Client: What chemical problem does this site pose?

Consultant: The target, a UPF0236 family transposase-like protein from Heyndrickxia, presents a long, mostly helical surface of aliphatic and aromatic side chains, interspersed with glutamates and lysines. A binder must cover the greasy parts while accommodating those charges. All structures and outcomes here are computed, with each verdict resting on a model's score for the interface and none on an experiment.

Client: The binder is a two-helix miniprotein of 68 residues.

Target sequence: MDIISIIARLLKDTKSLIEFEEQVKILIQNAFTQWVGEIFETLDKTIKQKKLEDGWEYCRSDNRSIQFLFGNVTFKRSLMHDQKGNSHYPLDEWLGLVPHQRYSPLVELKVAELASENTYRKVADILKEWTAVSLSHTTVGNMVKHVGKTQAEADKALVEELEIAVSLPEGKK

Starting binder: DKIEKIIDRMFKFYEKILDLLIYYLLKKKSGNEDDEEIVKELYNKLKKKLKDFKKEMKKAVKEINKNL

Backbone model:
């Protein structure tokens, strides 16, 4: 669908500027998460080729989903065996993703930060209202425990160097 | 006009998120020239997609306003 047609439909169908802004946010979020997913799949092809040249074997491609502050990204990437027969997802390792992790390191750090001043239920409500992240208060608690143990120190140092501007879902609206 | 300002603000948020993602990847791949080049290519591609999408959205808004 052409972007002009989409915007015209939104302008015609929405009842207020607030509704328009919410719908435009969804539109941009969907495009951006799709593009990030396509980029990850392109990366996978490059990494896969390098691993094949190193003598690794391709097994199959599997889907993975990661929730970032900007939205849920789903991408297909390669399961491969190294020369010893051990299984890997080389893209996940290249990106620094931990097995079974559903949320980006930045999401986990923001959850821990908010939880230092709020109940876990309030943290979940804040993230749902102000970001693209949807999680339960139980998941908030699990993240706080995880962040407070070990992984957070390495990821926090990296995020602090990059400036924490991603914390900017607008507070006014 | 308020609609265009809303669009500008929303794309600024995603431009900032893109910058943070790329800085994270560049830091993680520091010292590997091939990986750094891959990350820079990803940045340029995503930045162009954001810029083009923002341009098309603002163009669509202006075109619709001319008909009102």
């Amino acid at each position: 669908m052409d972007i002009i047609s989409i915007i015209a439909r939104l302008l015609k169908d929405t009842k207020s500027l607030i509704e328009f802004e919410e719908q435009v946010k969804i539109l941009i979020q969907n495009a951006f998460t799709q593009w990030v997913g396509e980029i990850f799949e392109t990366l996978d092809k490059t990494i896969k080729q390098k691993k094949l040249e190193d003598g690794w074997e391709y097994c199959r491609s599997d889907n993975r989903s990661i929730q970032f502050l900007f939205g849920n990204v789903t991408f297909k990437r390669s399961l491969m065996h190294d020369q010893k027969g051990n299984s890997h997802y080389p893209l996940d390792e290249w990106l620094g993703l931990v097995p079974h992790q559903r949320y980006s390191p930045l999401v986990e750090l923001k959850v821990a930060e908010l939880a230092s001043e709020n109940t876990y239920r309030k943290v979940a409500d804040i993230l749902k209202e102000w970001t693209a992240v949807s999680l339960s208060h139980t998941t908030v608690g699990n993240m706080v425990k995880h962040v407070g143990k070990t992984q957070a120190e390495a990821d926090k140092a990296l995020v602090e160097e990059l400036e924490i501007a991603v914390s900017l879902p607008e507070g006014k609206k | 006009d308020k609609i265009e300002k809303i669009i500008d603000r929303m794309f600024k948020f995603y431009e900032k998120i893109l910058d943070l993602l790329i800085y994270y990847l560049l830091k993680k791949k520091s010292g590997n020239e091939d990986d750094e080049e891959i990350v820079k290519e990803l940045y340029n591609k995503l930045k162009k997609k954001l810029k083009d999408f923002k341009k098309e959205m603002k163009k669509a808004v202006k075109e619709i306003n001319k008909n009102l």

Taking that binder as the first parent sequence, what does D35S do?

Consultant: The predicted effect is negative. D35, on the binder's second helix, rests against target W94 and hydrogen-bonds to it. With serine the model cannot place the binder reliably, so the aspartate's reach or charge may matter. The parent sequence stays.

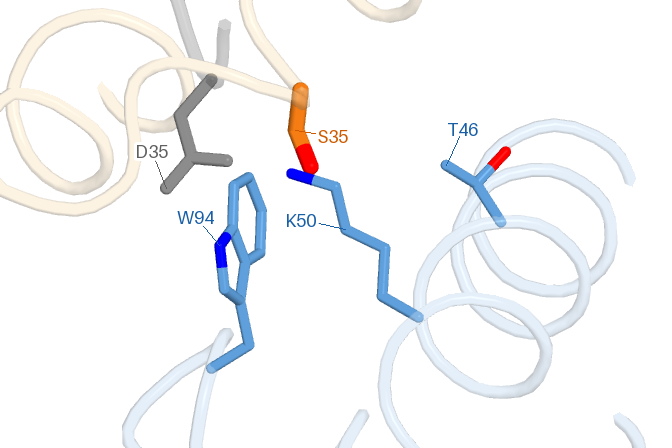
D35S near target T46, K50 and W94, with the old side chain gray, the new one orange and target residues blue. Here and below, any dashes link polar atoms that lie close in one sampled model; the discussion ignores those that don't recur across predictions.

Client: What about I6R, on the first helix?

Consultant: It is predicted to be advantageous and joins the parent sequence. Isoleucine lies against target L17 and E21, whereas arginine only grazes E21. A positive charge plausibly suits that acidic neighbor. Elsewhere, binder L20 gains target E161 and binder K27 loses target L158.

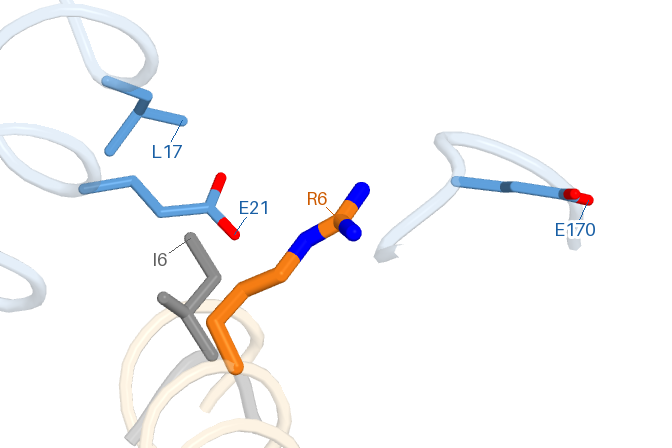
I6R with target L17, E21 and E170.

Client: And E63Q?

Consultant: The score is essentially unchanged, so glutamate stays. Near the end of the second helix, it just brushes target I4, and glutamine finds no consistent partner. Its charge seems to contribute little.

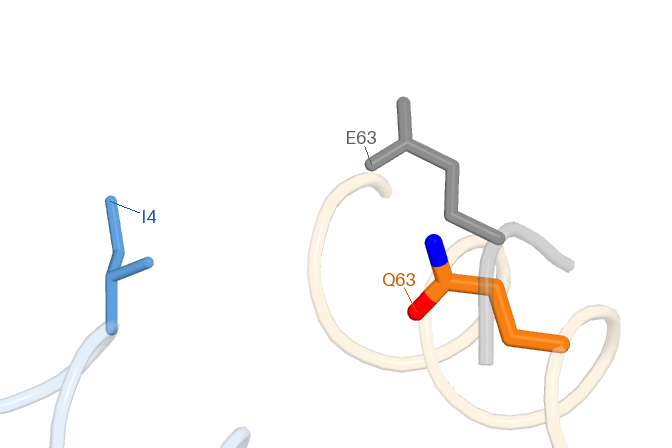
E63Q beside target I4.

Client: How does K29A fare?

Consultant: It is superior by the score and is carried forward. Lysine, at the end of the first helix, hydrogen-bonds to the backbone of target W94, while alanine keeps only the packing against that residue. Binder L21 now reaches target V36 and F40, and binder Y24 bonds to the target's L95 backbone, although contacts with target L158 and A165 go. The smaller side chain may let the helix settle differently.

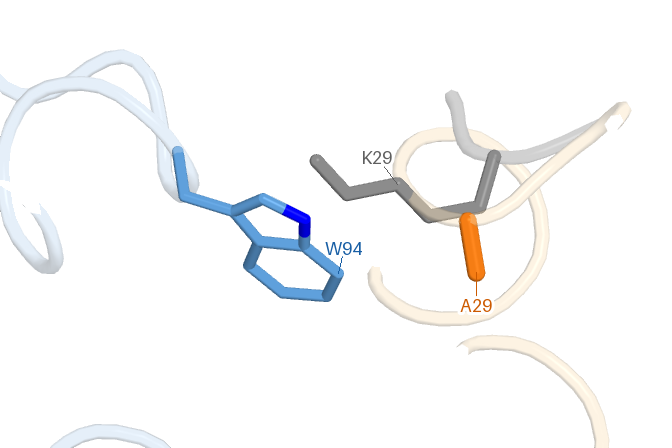
K29A beside target W94.

Client: What does E63Y do?

Consultant: The predicted effect is neutral, and it is not adopted. Tyrosine gives up the marginal touch on target I4 and holds no lasting contact, which suggests this position is peripheral.

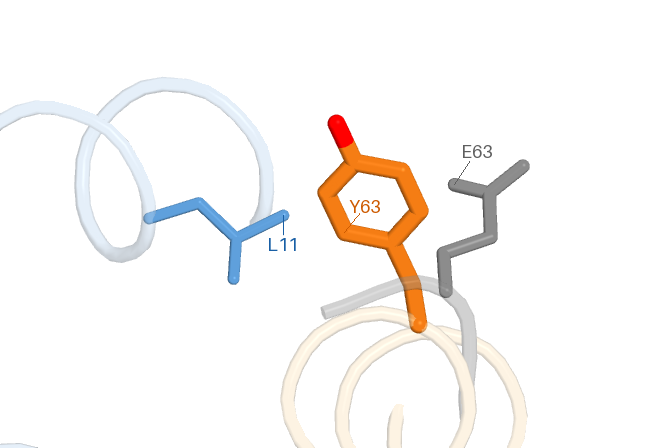
E63Y near target L11, with the old binder laid onto the new pose.

Client: And L21F?

Consultant: That makes a poorer predicted binder. Leucine, on the first helix, sits against target V36 and F40. Phenylalanine keeps both and adds target I39, but binder A29 loses target W94. The ring may shift the helix at a cost.

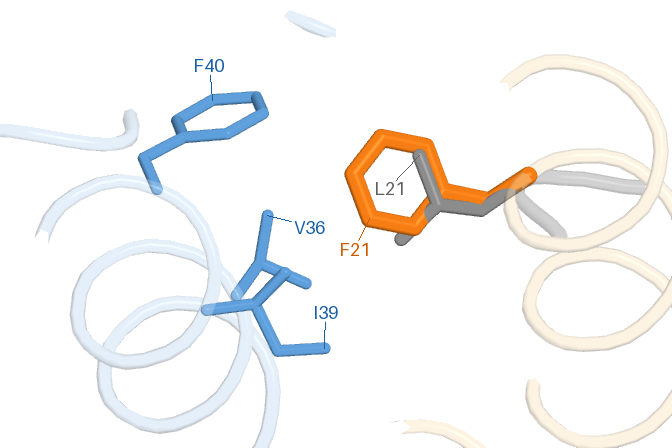
L21F with target V36, I39 and F40.

Client: What happens with K28Q?

Consultant: It is predicted to be tolerated, without displacing the parent sequence. Both side chains lie against target W94 at the end of the first helix. Glutamine adds a hydrogen bond to that residue's backbone, with no evident benefit.

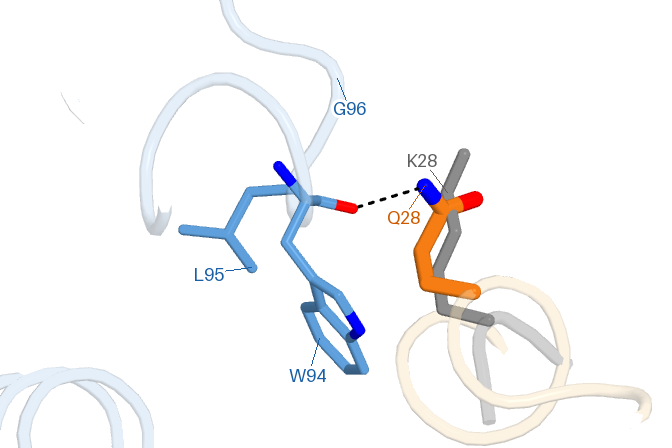
K28Q with target W94, L95 and G96.

Client: How about Y14W?

Consultant: It is inferior by the score. Tyrosine, midway along the first helix, covers target I28, Q29 and F32, and tryptophan also reaches target F70. The contacts alone do not explain the decline, though the larger ring may fit less comfortably.

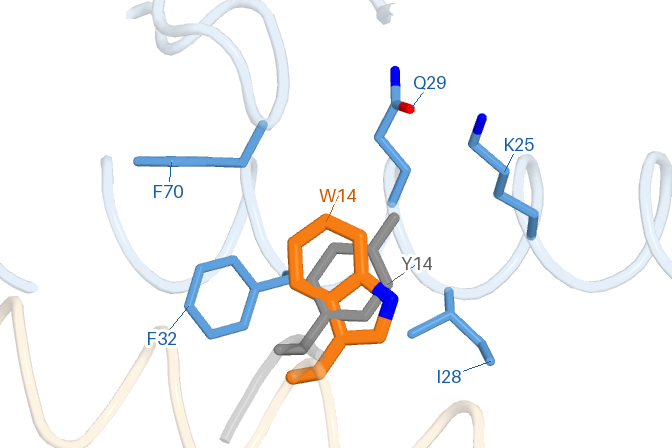
Y14W with target K25, I28, Q29, F32 and F70.

Client: And L21M?

Consultant: The predicted effect is negative. Methionine keeps target V36 but loses F40, and binder A29 again parts from target W94. With both a ring and a flexible chain doing worse, I infer that leucine's compact, branched shape matters here.

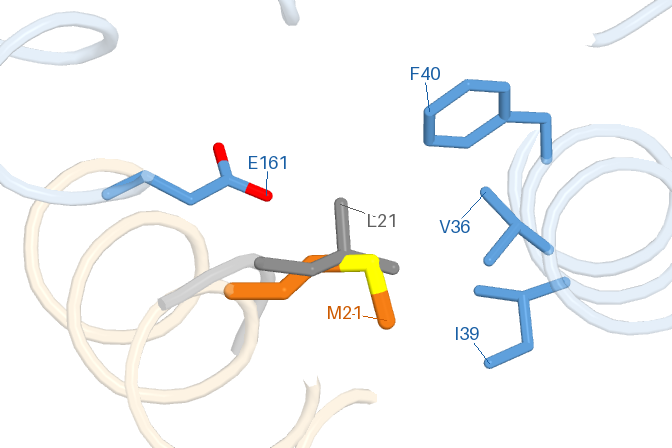
L21M with target V36, I39, F40 and E161.

Client: What does L46Y do?

Consultant: It gives a far better predicted binder and enters the parent sequence. Leucine, on the second helix, meets target W35 and I39. Tyrosine keeps both, and also lies against target E38 and hydrogen-bonds to it. Binder F13, K16 and K27 gain target V166, A165 and E161, respectively, while binder L21 loses target F40 and binder A29 loses target W94. A polar tip may suit this border between greasy and acidic surface, but the changes are too widespread to credit one bond.

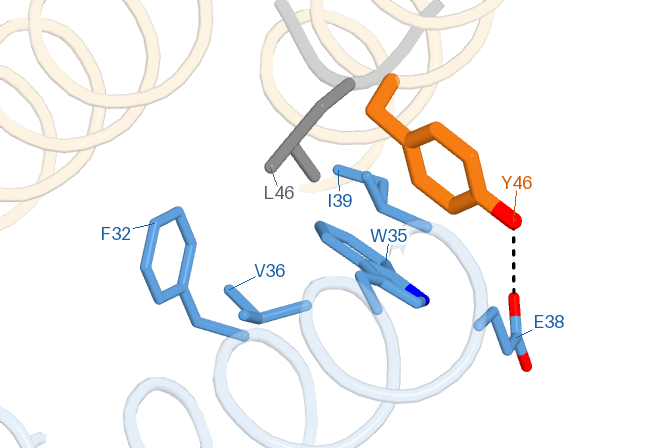
L46Y with target F32, W35, V36, E38 and I39.

Client: And E56D?

Consultant: The score hardly moves, so E56 remains. Either acid rests on target I3 from the second helix, suggesting that length matters little. Binder K27 loses its salt bridge to target E161, while binder L21 regains target F40.

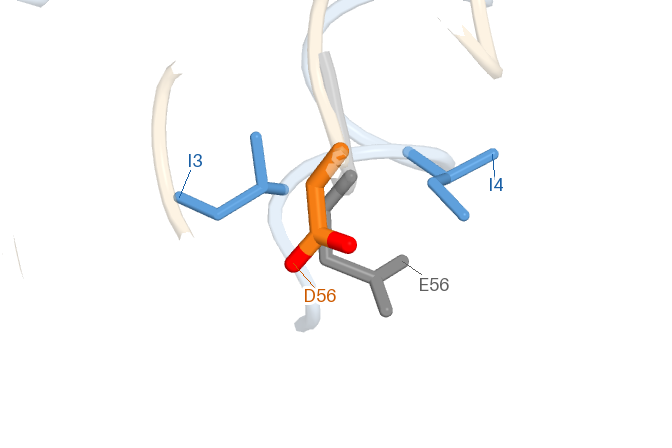
E56D with target I3 and I4.

Client: What about Y24F?

Consultant: It is predicted to be tolerated, but is not kept. Removing the hydroxyl from this first-helix residue ends the hydrogen bond to the target's L95 backbone, and the ring moves from target L162 to A157. The bond appears dispensable.

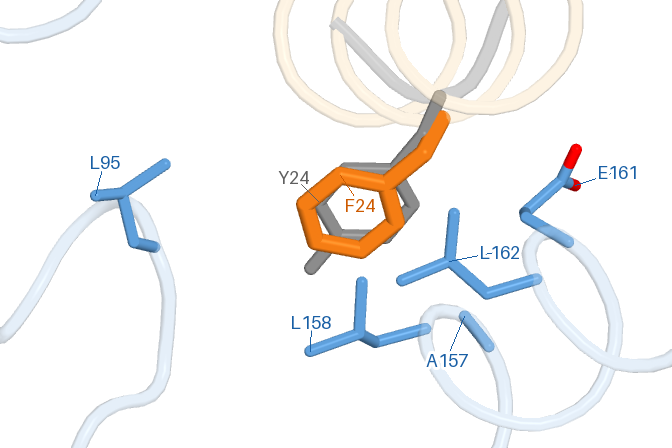
Y24F with target L95, A157, L158, E161 and L162.

Client: How does I3Q, at the start of the binder, compare?

Consultant: It is level with the parent sequence, which stays. Isoleucine touches target L17, while glutamine touches target F20. This end of the helix apparently does not require a hydrophobic residue.

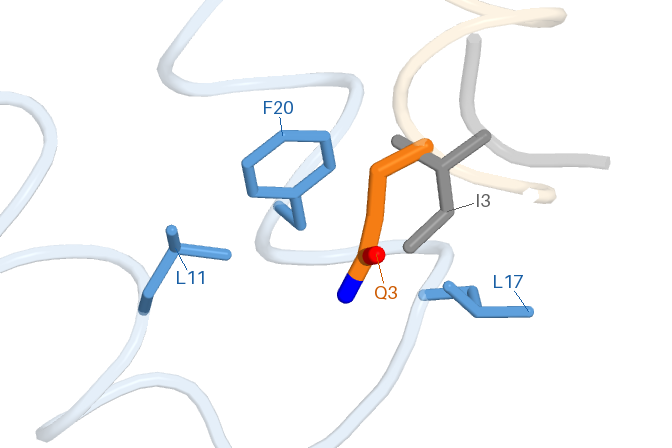
Binder I3Q with target L11, L17 and F20.

Client: And the binder substitution I7V?

Consultant: The predicted effect is negligible, and isoleucine stays. It has no persistent target contact from the first helix, and valine merely skims target V24, so little seems to be at stake.

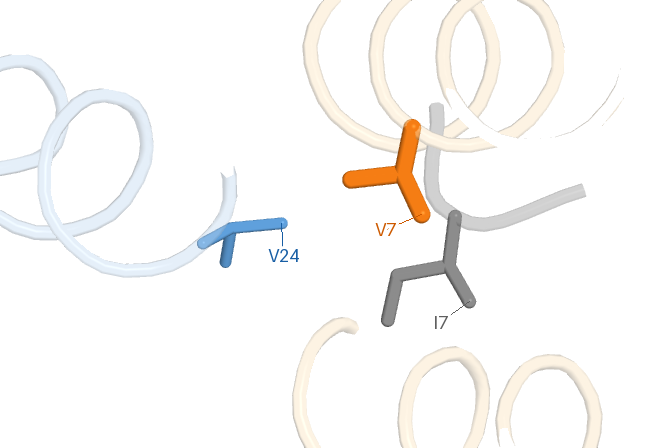
Binder I7V beside target V24.

Client: What does Y14F do?

Consultant: This design scores about the same and is not adopted. Phenylalanine covers target I28, Q29 and F32 just as tyrosine does. Given the tryptophan result, ring size seems to matter more than the hydroxyl.

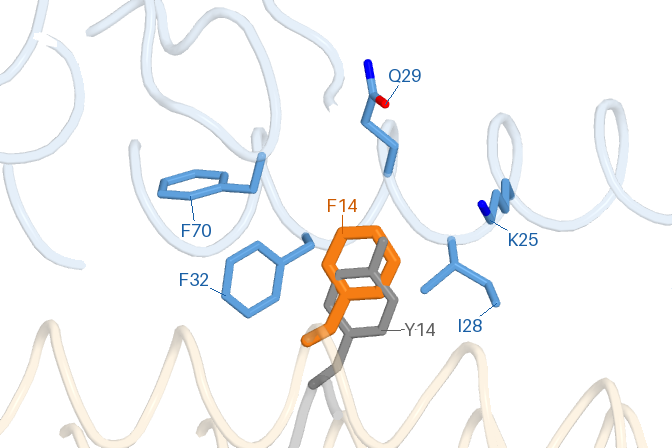
Y14F with target K25, I28, Q29, F32 and F70.

Client: And Y46N?

Consultant: It is predicted to be tolerated, with tyrosine retained. Asparagine keeps target I39 but loses W35 and E38, while binder K49 forms a salt bridge to target E38. So neither the ring nor its hydrogen bond looks essential. Both polar residues leave that glutamate with a partner, which may be their advantage over leucine.

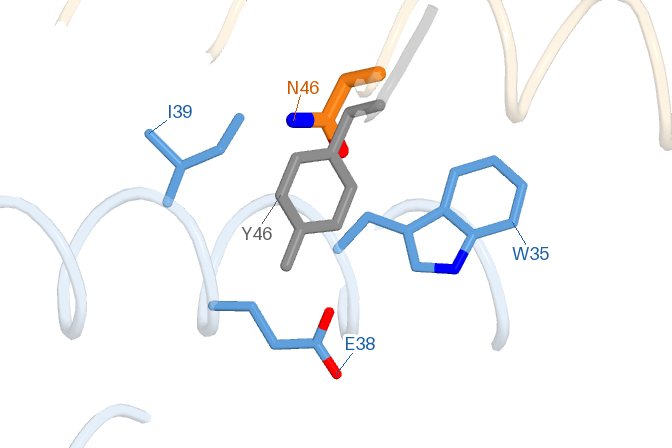
Y46N with target W35, E38 and I39.

Client: What about L50K?

Consultant: It is predicted to be severely damaging. Leucine, on the second helix, presses against target W35, and with lysine the model finds no dependable arrangement of the complex. Forcing a charge into this hydrophobic contact is the likely cause.

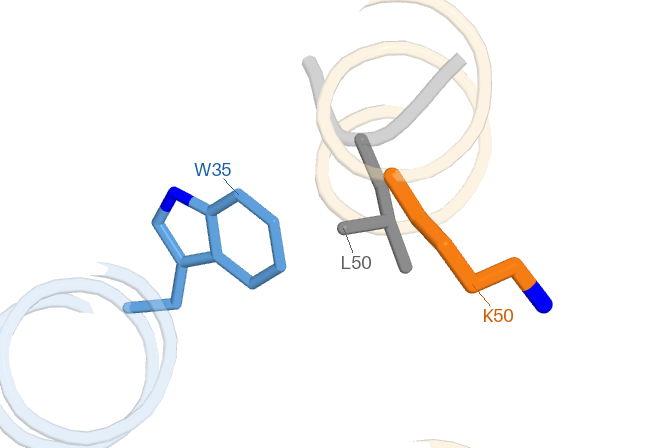
L50K beside target W35.

Client: Which design is best overall?

Consultant: The one carrying I6R+K29A+L46Y. It is a far better predicted binder than the start, with a confidently modelled interface.

Final sequence: DKIEKRIDRMFKFYEKILDLLIYYLLKKASGNEDDEEIVKELYNKYKKKLKDFKKEMKKAVKEINKNL

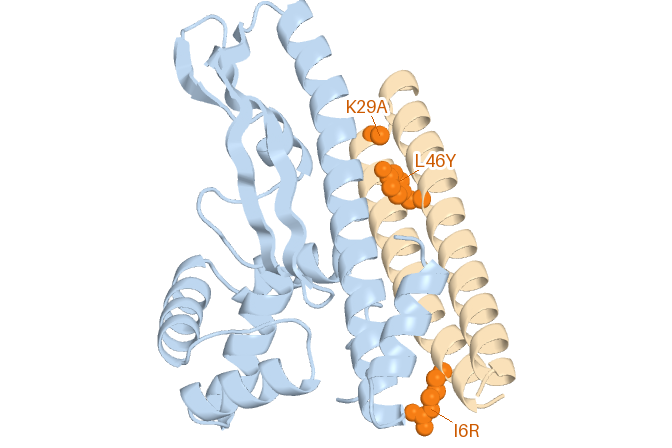
The final complex, with the target pale blue, the binder pale orange and side chains that differ from the start as orange spheres.

Client: So what does this target want from a binder?

Consultant: The predictions favor a hydrophobic center with polar borders. At binder position 50 they favor leucine against target W35, at 21 leucine against target V36, and at 14 tyrosine or phenylalanine over target I28 and F32. Binder M10, I17, L42 and F53 extend that packing in the model, although no substitution tests them.

At the borders, they favor arginine at binder position 6 and aspartate at 35, which in the final model form salt bridges with target E21 and K50, respectively. Position 46 does well with tyrosine or asparagine near target E38, and 29 with a small alanine. Binder positions 3, 7, 24, 28, 56 and 63 accept the substitutions tried.

The predictions argue most strongly against lysine at 50, and also against serine at 35, tryptophan at 14, and phenylalanine or methionine at 21. Extra contacts alone do not make a better predicted binder here, so the shape and polarity of each side chain should match its patch of the target.